The target is a baseplate protein, or possibly one domain of it. Its binding site lies on helices that mix hydrophobic and polar side chains, and the binder is a nanobody.

Target sequence: MSDLEIKIKNDNGELVVKECKSLTVRDYRNYLIMQDELAKGDDPEHVKLDKQLTFMASLFEGLTVDMLYDKYNMYELNNALANLYVKLIGGEPEDPKETT

Starting nanobody: QVQLQESGGGLVQAGGSLRLSCAASGQLRRVFAIGWFRQAPGKEREFVALINLLLQLSYYADSVQGRFTISRDNAETTVYLQMNSLKPEDTAVYYCAASTDPNGFDPEDFDYWGQGTQVTVSS

The predicted pose of the binder on its target:
């Protein structure tokens, strides 16, 4: 598997792997629509989080919004979103050979 | 490489307003936060405001909460700091900064810095 994956605890406290589906141009389009809504609106911050987590969960098999809210902290969420974004635009997450 | 160009600084009377701009250019694909820091003479550089570009959430230092607003123009990768109800204590050099760390908040977490723009608030 060359696709993006994340690690998250299940209800037993065990670290499991969730795999991202094959990302398409439509997924990137949906990402852009969401980002435009967040930028233009006066949504409370918790609504912005709801929208971001809903989008993320829709791209990973077996990942739910409740899992992200209950099993991730913000540090883990921010890292996962950064990696997802890089993959959405066709890059490679954590590419160490792009220095200089 | 990321280049940051600040503008909008100047002299203003207490109670007044200024709007700072930061134009970002270069390789922005891995920039996940852009924000503002400031440094008064004889003091450490301190956090002012930050926007997380992935979540579209904004964060503010307590001393500016309610008076300053950070925003961005997605189309032009420009970040703004609207500064209202300015006080003499806001006098400082203001720096735009960008981070490749989606969890960056401290100056040490920011990889790219602008040249700074002076804001002076007179009584």
């Amino acid at each position: 598997m060359s696709d993006l994956e994340i690690k998250i605890k299940n209800d037993n406290g065990e670290l499991v792997v969730k795999e991202c589906k094959s990302l398409t141009v439509r997924d990137y389009r949906n990402y852009l629509i969401m980002q435009d809504e967040l930028a233009k609106g006066d949504d409370p911050e918790h609504v912005k989080l709801d929208k971001q987590l809903t989008f993320m969960a829709s791209l990973f098999e077996g990942l739910t919004v409740d899992m992200l809210y209950d099993k991730y902290n913000m540090y883990e969420l921010n890292n996962a979103l950064a990696n997802l974004y890089v993959k959405l635009i066709g890059g490679e997450p954590e590419d160490p050979k792009e220095t200089t | 490489q990321v280049q940051l160009q600040e503008s909008g600084g100047g002299l203003v009377q207490a109670g007044g307003s200024l709007r700072l701009s930061c134009a970002a250019s270069g390789q922005l694909r891995r920039v996940f936060a852009i924000g503002w820091f400031r440094q008064a003479p004889g003091k450490e550089r301190e956090f002012v405001a930050l926007i997380n570009l992935l979540l579209q959430l904004s964060y503010y230092a307590d001393s500016v909460q309610g008076r300053f607003t950070i925003s961005r123009d997605n189309a032009e990768t420009t970040v703004y700091l609207q500064m209202n109800s300015l006080k003499p204590e806001d006098t400082a050099v203001y720096y735009c900064a960008a981070s490749t760390d989606p969890n960056g908040f401290d100056p040490e977490d920011f990889d790219y810095w602008g040249q700074g723009t002076q804001v002076t608030v007179s009584s």

All structures and binding changes here are computational predictions, not experimental observations. Numbering is sequential along each chain, following no antibody scheme, and mutations are always in the binder.

## Variant 1

Problem: In the CDR2 loop, L57 rests against target E45 and K48. What does L to M at position 57 do?

Solution: Predicted binding is improved, and the mutation is kept. Methionine retains both contacts and adds target L49, probably because its longer, flexible chain reaches more hydrophobic surface.

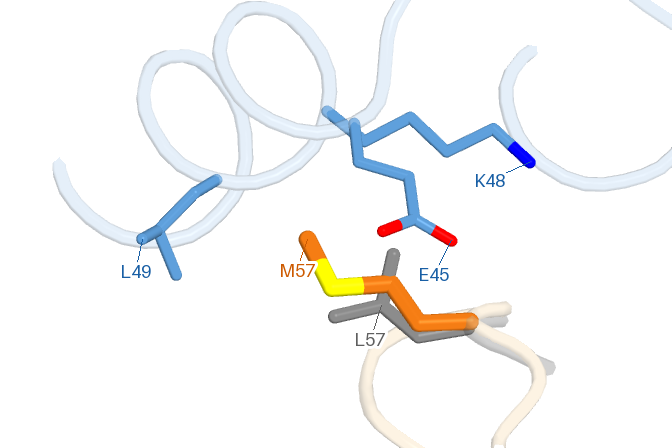
L to M at position 57, with the old side chain gray, the new one orange, and target E45, K48 and L49 blue. Here and below, any dashes link polar atoms that lie close in one sampled model; the text counts only contacts that most of the models share.

## Variant 2

Problem: In CDR1, R30 lies against target V86 and E94, while V31 has no steady partner. What follows from R to G at position 30 with V to I at position 31?

Solution: The pair improves predicted binding, and both carry forward. G30 only grazes target Y85, I31 makes no steady contact, and framework N74 now meets target K40. Glycine may let the loop settle better, though neither mutation is tested alone.

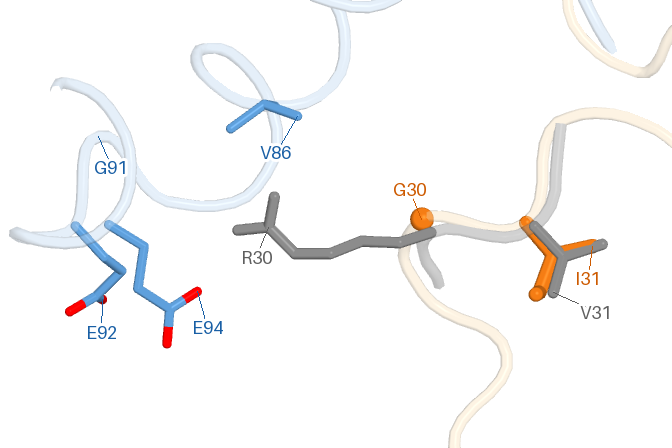
R to G at position 30 and V to I at position 31, with target V86, E92 and E94.

## Variant 3

Problem: Binder G30 grazes target Y85, and N52 hydrogen-bonds to target N78. How does G to E at position 30 with N to R at position 52 fare?

Solution: Predicted binding is reduced, so variant 2 remains the best design so far. E30 has no steady contact, R52 merely brushes target N78, and several other contacts rearrange. The lost hydrogen bond may contribute.

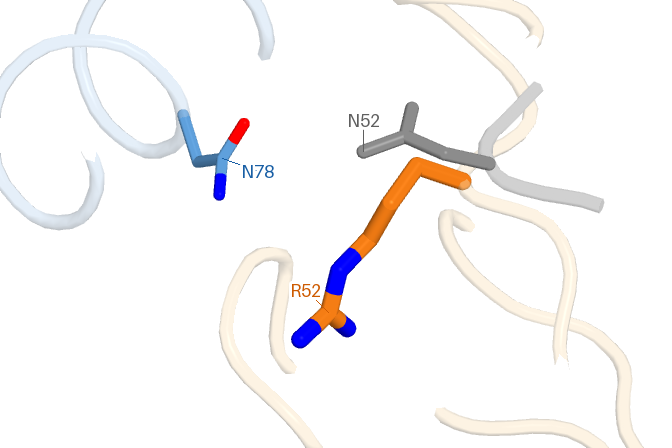
N to R at position 52, with target N78.

## Variant 4

Problem: Binder R29 leans on target I89. Does R to Y at position 29 matter?

Solution: Predicted binding is essentially unchanged, and arginine stays. Tyrosine hardly reaches target I89, suggesting that close packing here contributes little.

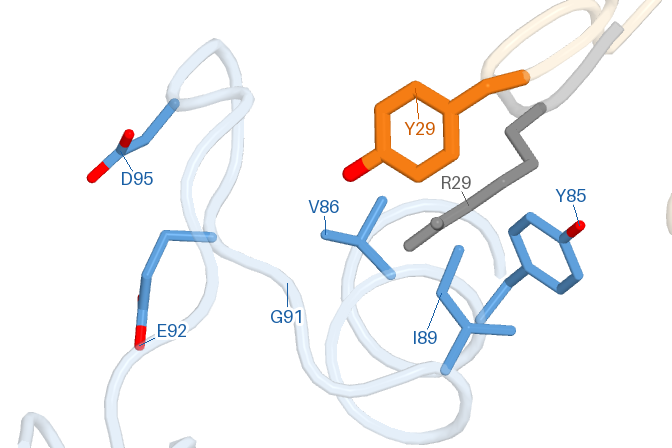
R to Y at position 29, with target Y85, V86 and I89.

## Variant 5

Problem: In CDR3, N103 sits against target Y75 and hydrogen-bonds to its backbone and to target N78 and N79. What happens with N to Y at position 103?

Solution: Predicted binding is greatly reduced. The binder shifts, and tyrosine meets target A82, N83, V86 and E94, hydrogen-bonding to N83 and the E94 backbone. Binder R29 and F32 lose their packing. The ring probably cannot fit where the small amide did.

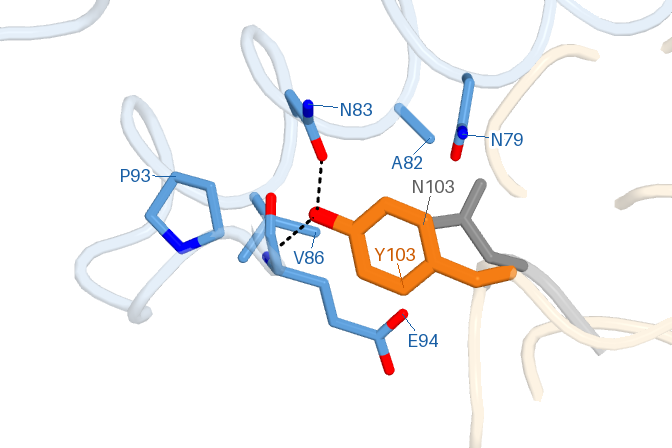
N to Y at position 103, with the old binder laid onto the new pose, by target A82, N83, V86 and E94.

## Variant 6

Problem: Binder P102 nestles against target N78 and A82. What about P to H at position 102?

Solution: This sharply reduces predicted binding. Histidine contacts target A82 and E94 in a shifted pose, and binder R29 and F32 again lose their packing. The space seems too tight for the larger ring.

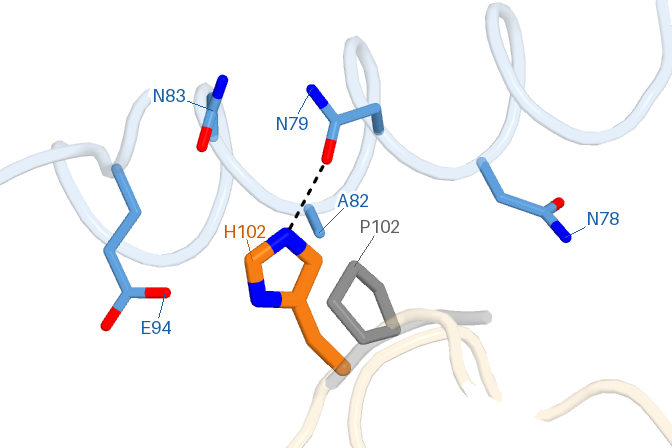
P to H at position 102, with target N78, A82 and E94.

## Variant 7

Problem: Binder L54 touches target L81 and A82, while its backbone hydrogen-bonds to target Q35 and Q52. What comes of L to V at position 54?

Solution: Predicted binding is greatly reduced. Valine keeps the same partners, so the contacts do not explain it. Its shorter side chain may fill the hydrophobic space less well.

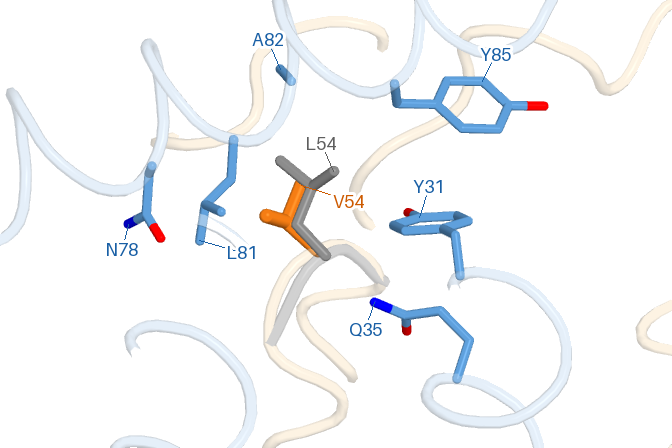
L to V at position 54, with target Q35, L81 and A82.

## Variant 8

Problem: Binder R29 contacts target I89, and N103 bonds to target Y75, N78 and N79. What results from R to V at position 29 with N to K at position 103?

Solution: Predicted binding is strongly reduced, and no reliable arrangement emerges. Position 29 tolerated tyrosine, so lysine, which cannot reproduce an amide's hydrogen bonding, is the likelier cause, although it is not isolated.

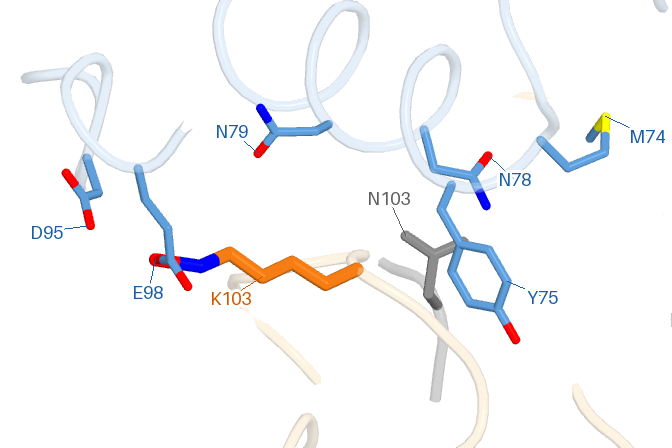
N to K at position 103, with target Y75, N78 and N79.

## Variant 9

Problem: Binder L55 lies against target Q52 and L81, and P102 against target N78 and A82. How does L to Q at position 55 with P to R at position 102 turn out?

Solution: Together they greatly reduce predicted binding, leaving the binder's placement uncertain. Lost hydrophobic packing, crowding by arginine, or both could be responsible.

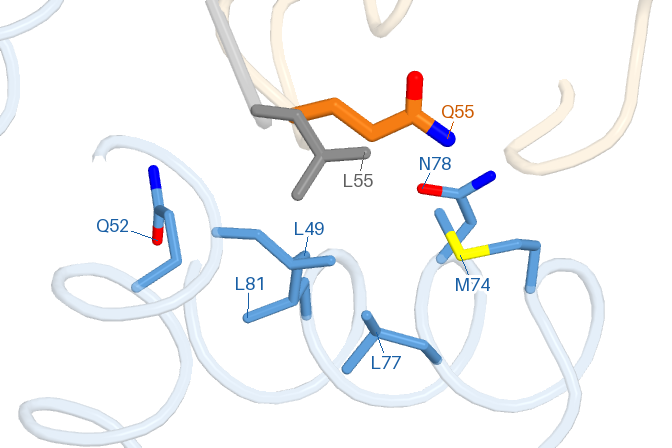
L to Q at position 55, laid onto the earlier design's pose, with target Q52 and L81.

## Variant 10

Problem: With binder P102 still against target N78 and A82, what does P to A at position 102 do?

Solution: It leaves predicted binding about the same, and proline stays. Alanine touches only target N78, and binder R29 loses target I89. Small size appears to matter more here than proline's ring.

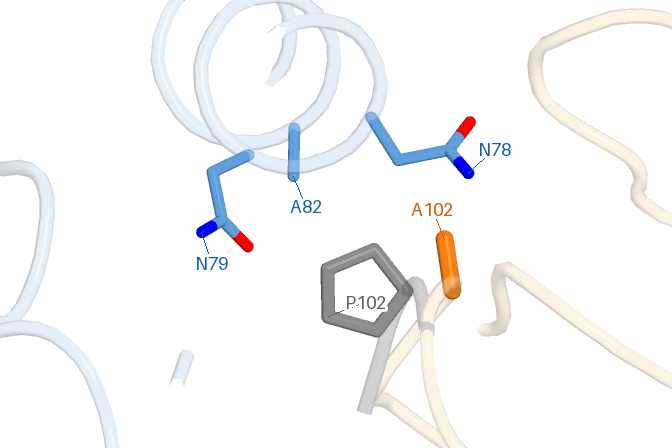
P to A at position 102, with target N78, N79 and A82.

## Variant 11

Problem: Binder L54 meets target L81 and A82, with backbone bonds to target Q35 and Q52. What about L to I at position 54?

Solution: Predicted binding is reduced. Those contacts persist, but binder N52 loses its bond to target N78, and binder N74 leaves target K40. Isoleucine, like valine, branches next to the backbone, a shape that may fit poorly here.

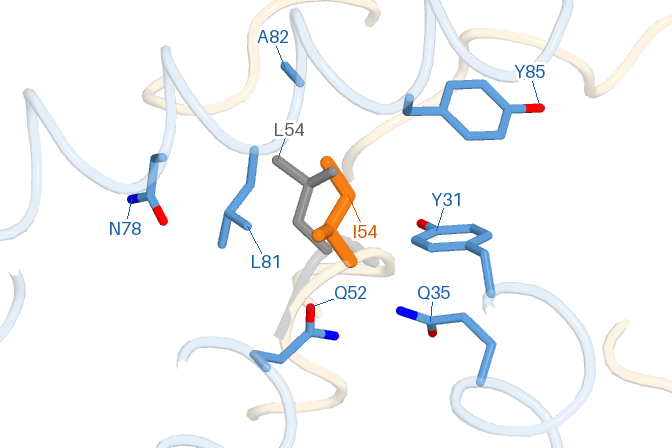
L to I at position 54, with target Q35, Q52, L81 and A82.

## Variant 12

Problem: Binder Q56 hydrogen-bonds to target Q35, touches target L38 and A39, and bonds through its backbone to target K48. What follows from Q to P at position 56?

Solution: Predicted binding is severely reduced, with no dependable model of the complex. Proline removes the side-chain amide and restricts the backbone, which probably disturbs both kinds of hydrogen bond.

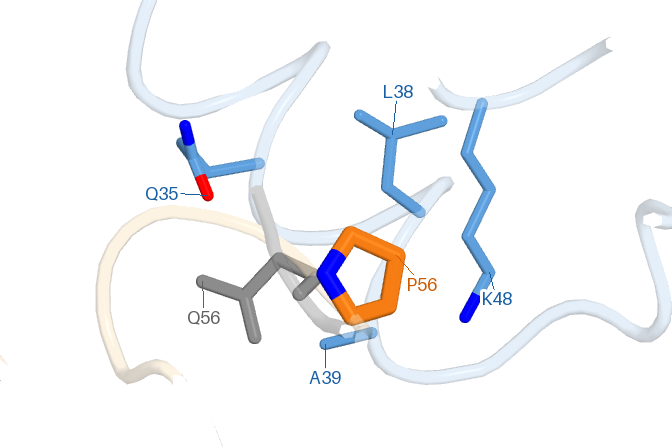
Q to P at position 56, laid onto the earlier design's pose, with target Q35, L38, A39 and K48.

## Variant 13

Problem: Binder F32 presses on target A82 and Y85, while L53 skims target Q35. What happens with F to V at position 32 and L to S at position 53?

Solution: The pair greatly reduces predicted binding, and the binder cannot be placed reliably. Both mutations remove hydrophobic bulk, which may support the interface or the loops themselves.

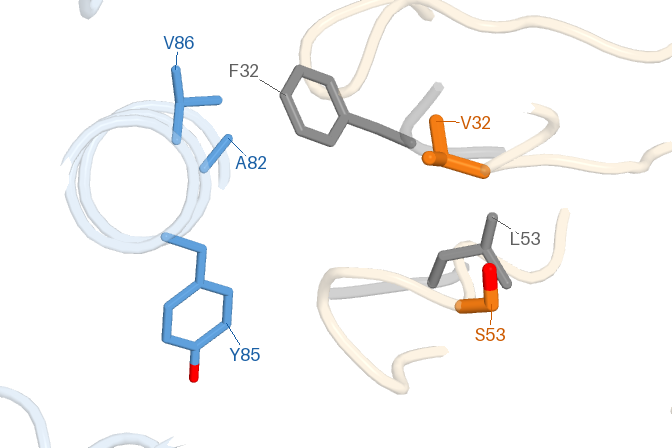
F to V at position 32 and L to S at position 53, with target A82, Y85 and V86.

## Variant 14

Problem: Binder F32 contacts target A82 and Y85. How does F to I at position 32 fare alone?

Solution: Predicted binding is greatly reduced, and no trustworthy pose is found. Isoleucine is also hydrophobic, so the size or flatness of the aromatic ring is probably what counts.

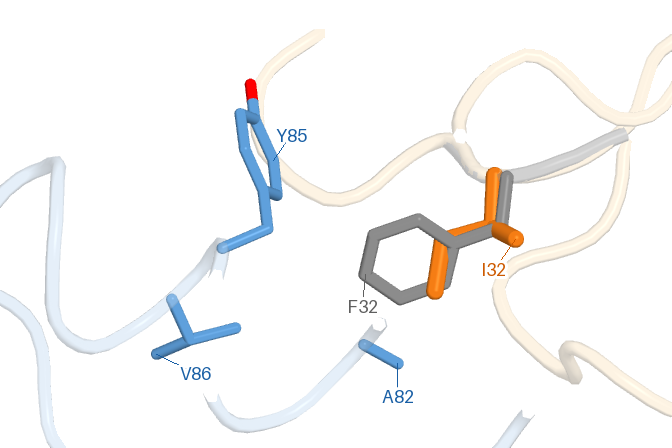
F to I at position 32, with target A82, Y85 and V86.

## Variant 15

Problem: Binder G30 brushes target Y85, and N103 bonds to target Y75, N78 and N79. What comes of G to M at position 30 with N to V at position 103?

Solution: This variant reduces predicted binding. M30 reaches target V86, and the backbone of binder R29 bonds to target Y85. V103 touches target Y75 and N78 without hydrogen bonds, a loss that plausibly outweighs those gains.

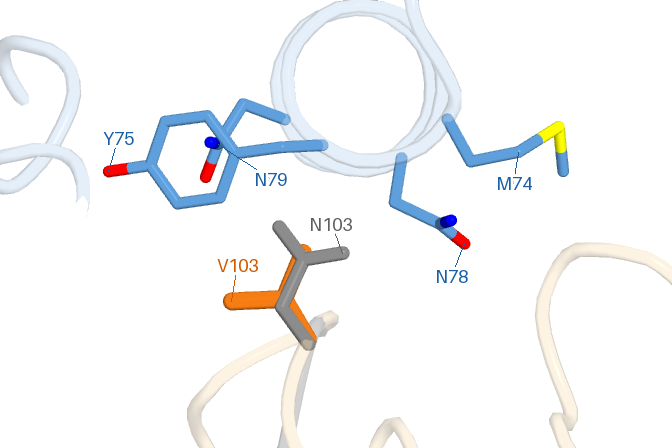
N to V at position 103, with target Y75, N78 and N79.

## Variant 16

Problem: Binder P102 sits on target N78 and A82. What is the effect of P to N at position 102?

Solution: Predicted binding is sharply reduced, and the pose becomes uncertain. Given that alanine is tolerated, asparagine may be too large or too polar for this spot.

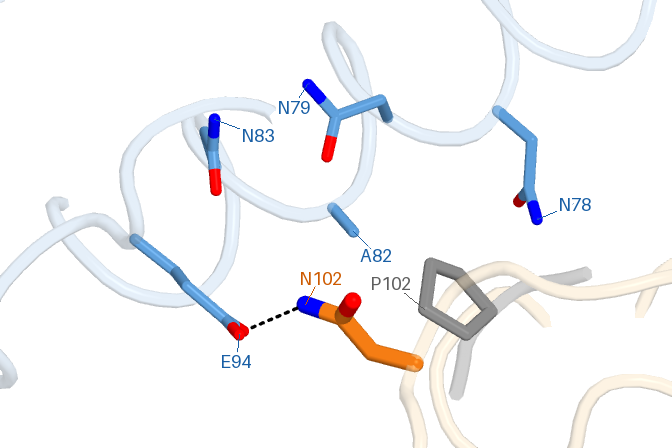
P to N at position 102, with target N78, N79 and A82.

## Variant 17

Problem: Binder F32 rests on target A82 and Y85, and S58 just reaches target E45. What about F to L at position 32 with S to V at position 58?

Solution: Predicted binding is greatly reduced. Both positions keep their partners, and only the contact of binder N74 with target K40 disappears, which hardly explains so large an effect. Losing the aromatic ring is a plausible cause, though V58 may contribute.

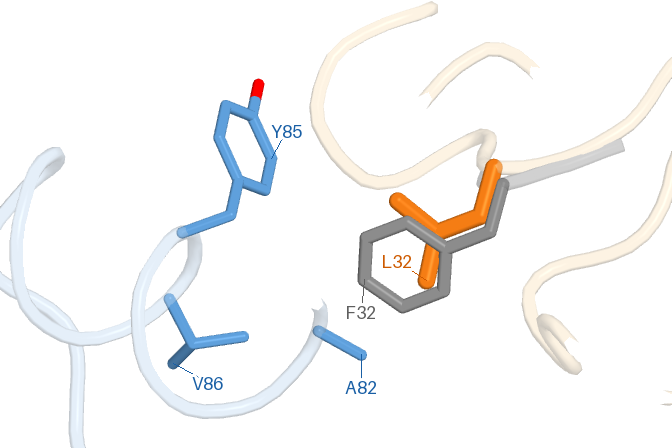
F to L at position 32, with target A82, Y85 and V86.

## Variant 18

Problem: Binder G30 and S58 lightly touch target Y85 and E45, respectively. What results from G to A at position 30 with S to T at position 58?

Solution: The result is reduced predicted binding. A30 has no steady partner, and T58 still skims target E45. Binder N52 loses its bond to target N78, and binder N74 its contact with target K40. Either added methyl group might nudge a loop.

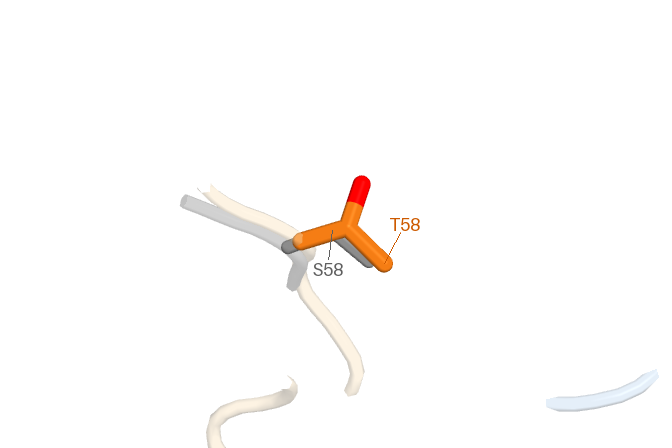
S to T at position 58, with no target residue close enough to be drawn.

## Variant 19

Problem: Binder L54 contacts target Q35, Q52, L81 and A82, while Q56 contacts target Q35, L38, A39 and K48. How does L to Y at position 54 with Q to L at position 56 fare?

Solution: Predicted binding is greatly reduced, without a reliable pose to inspect. Tyrosine may overfill its space, and leucine cannot make glutamine's side-chain hydrogen bond, but their effects cannot be separated.

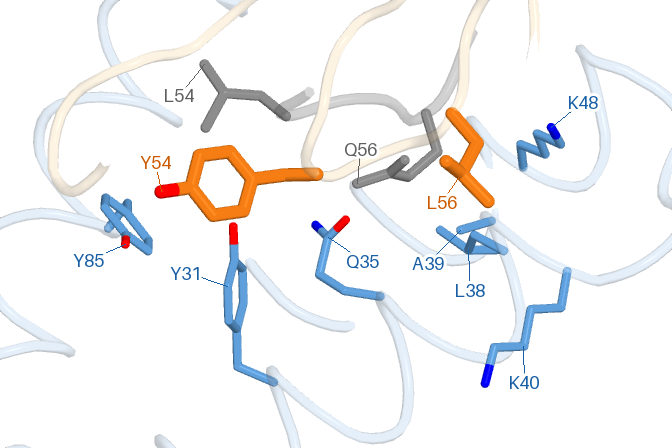
L to Y at position 54 and Q to L at position 56, laid onto the earlier design's pose, with target Q35, L38, A39 and K48.

## The final design

Variant 2 is the best overall, with predicted binding greatly improved over the start. It carries L to M at position 57, R to G at position 30 and V to I at position 31.

Final sequence: QVQLQESGGGLVQAGGSLRLSCAASGQLRGIFAIGWFRQAPGKEREFVALINLLLQMSYYADSVQGRFTISRDNAETTVYLQMNSLKPEDTAVYYCAASTDPNGFDPEDFDYWGQGTQVTVSS

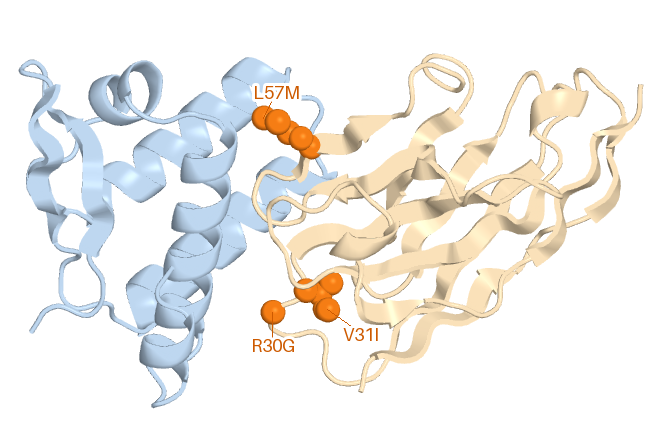
The whole final complex, with the target pale blue, the binder pale orange, and side chains that differ from the start as orange spheres.

## What this target wants

The predictions favor a CDR2 that combines hydrophobic packing with hydrogen bonds. That means leucine at position 54 against target L81 and A82, glutamine at 56 bonding to target Q35, and methionine at 57 reaching target L49. Binder N52 and L55 also look worth keeping, though each is changed only alongside another mutation.

In the other loops, they favor phenylalanine at 32 against target A82 and Y85, a compact proline or alanine at 102, and asparagine at 103 bonding to target Y75, N78 and N79. Glycine at 30 and isoleucine at 31 are supported as a pair, while position 29 accepts arginine or tyrosine.

The predictions argue against aliphatic replacements at 32, branching next to the backbone at 54, proline at 56, larger polar side chains at 102, and giving up the amide at 103.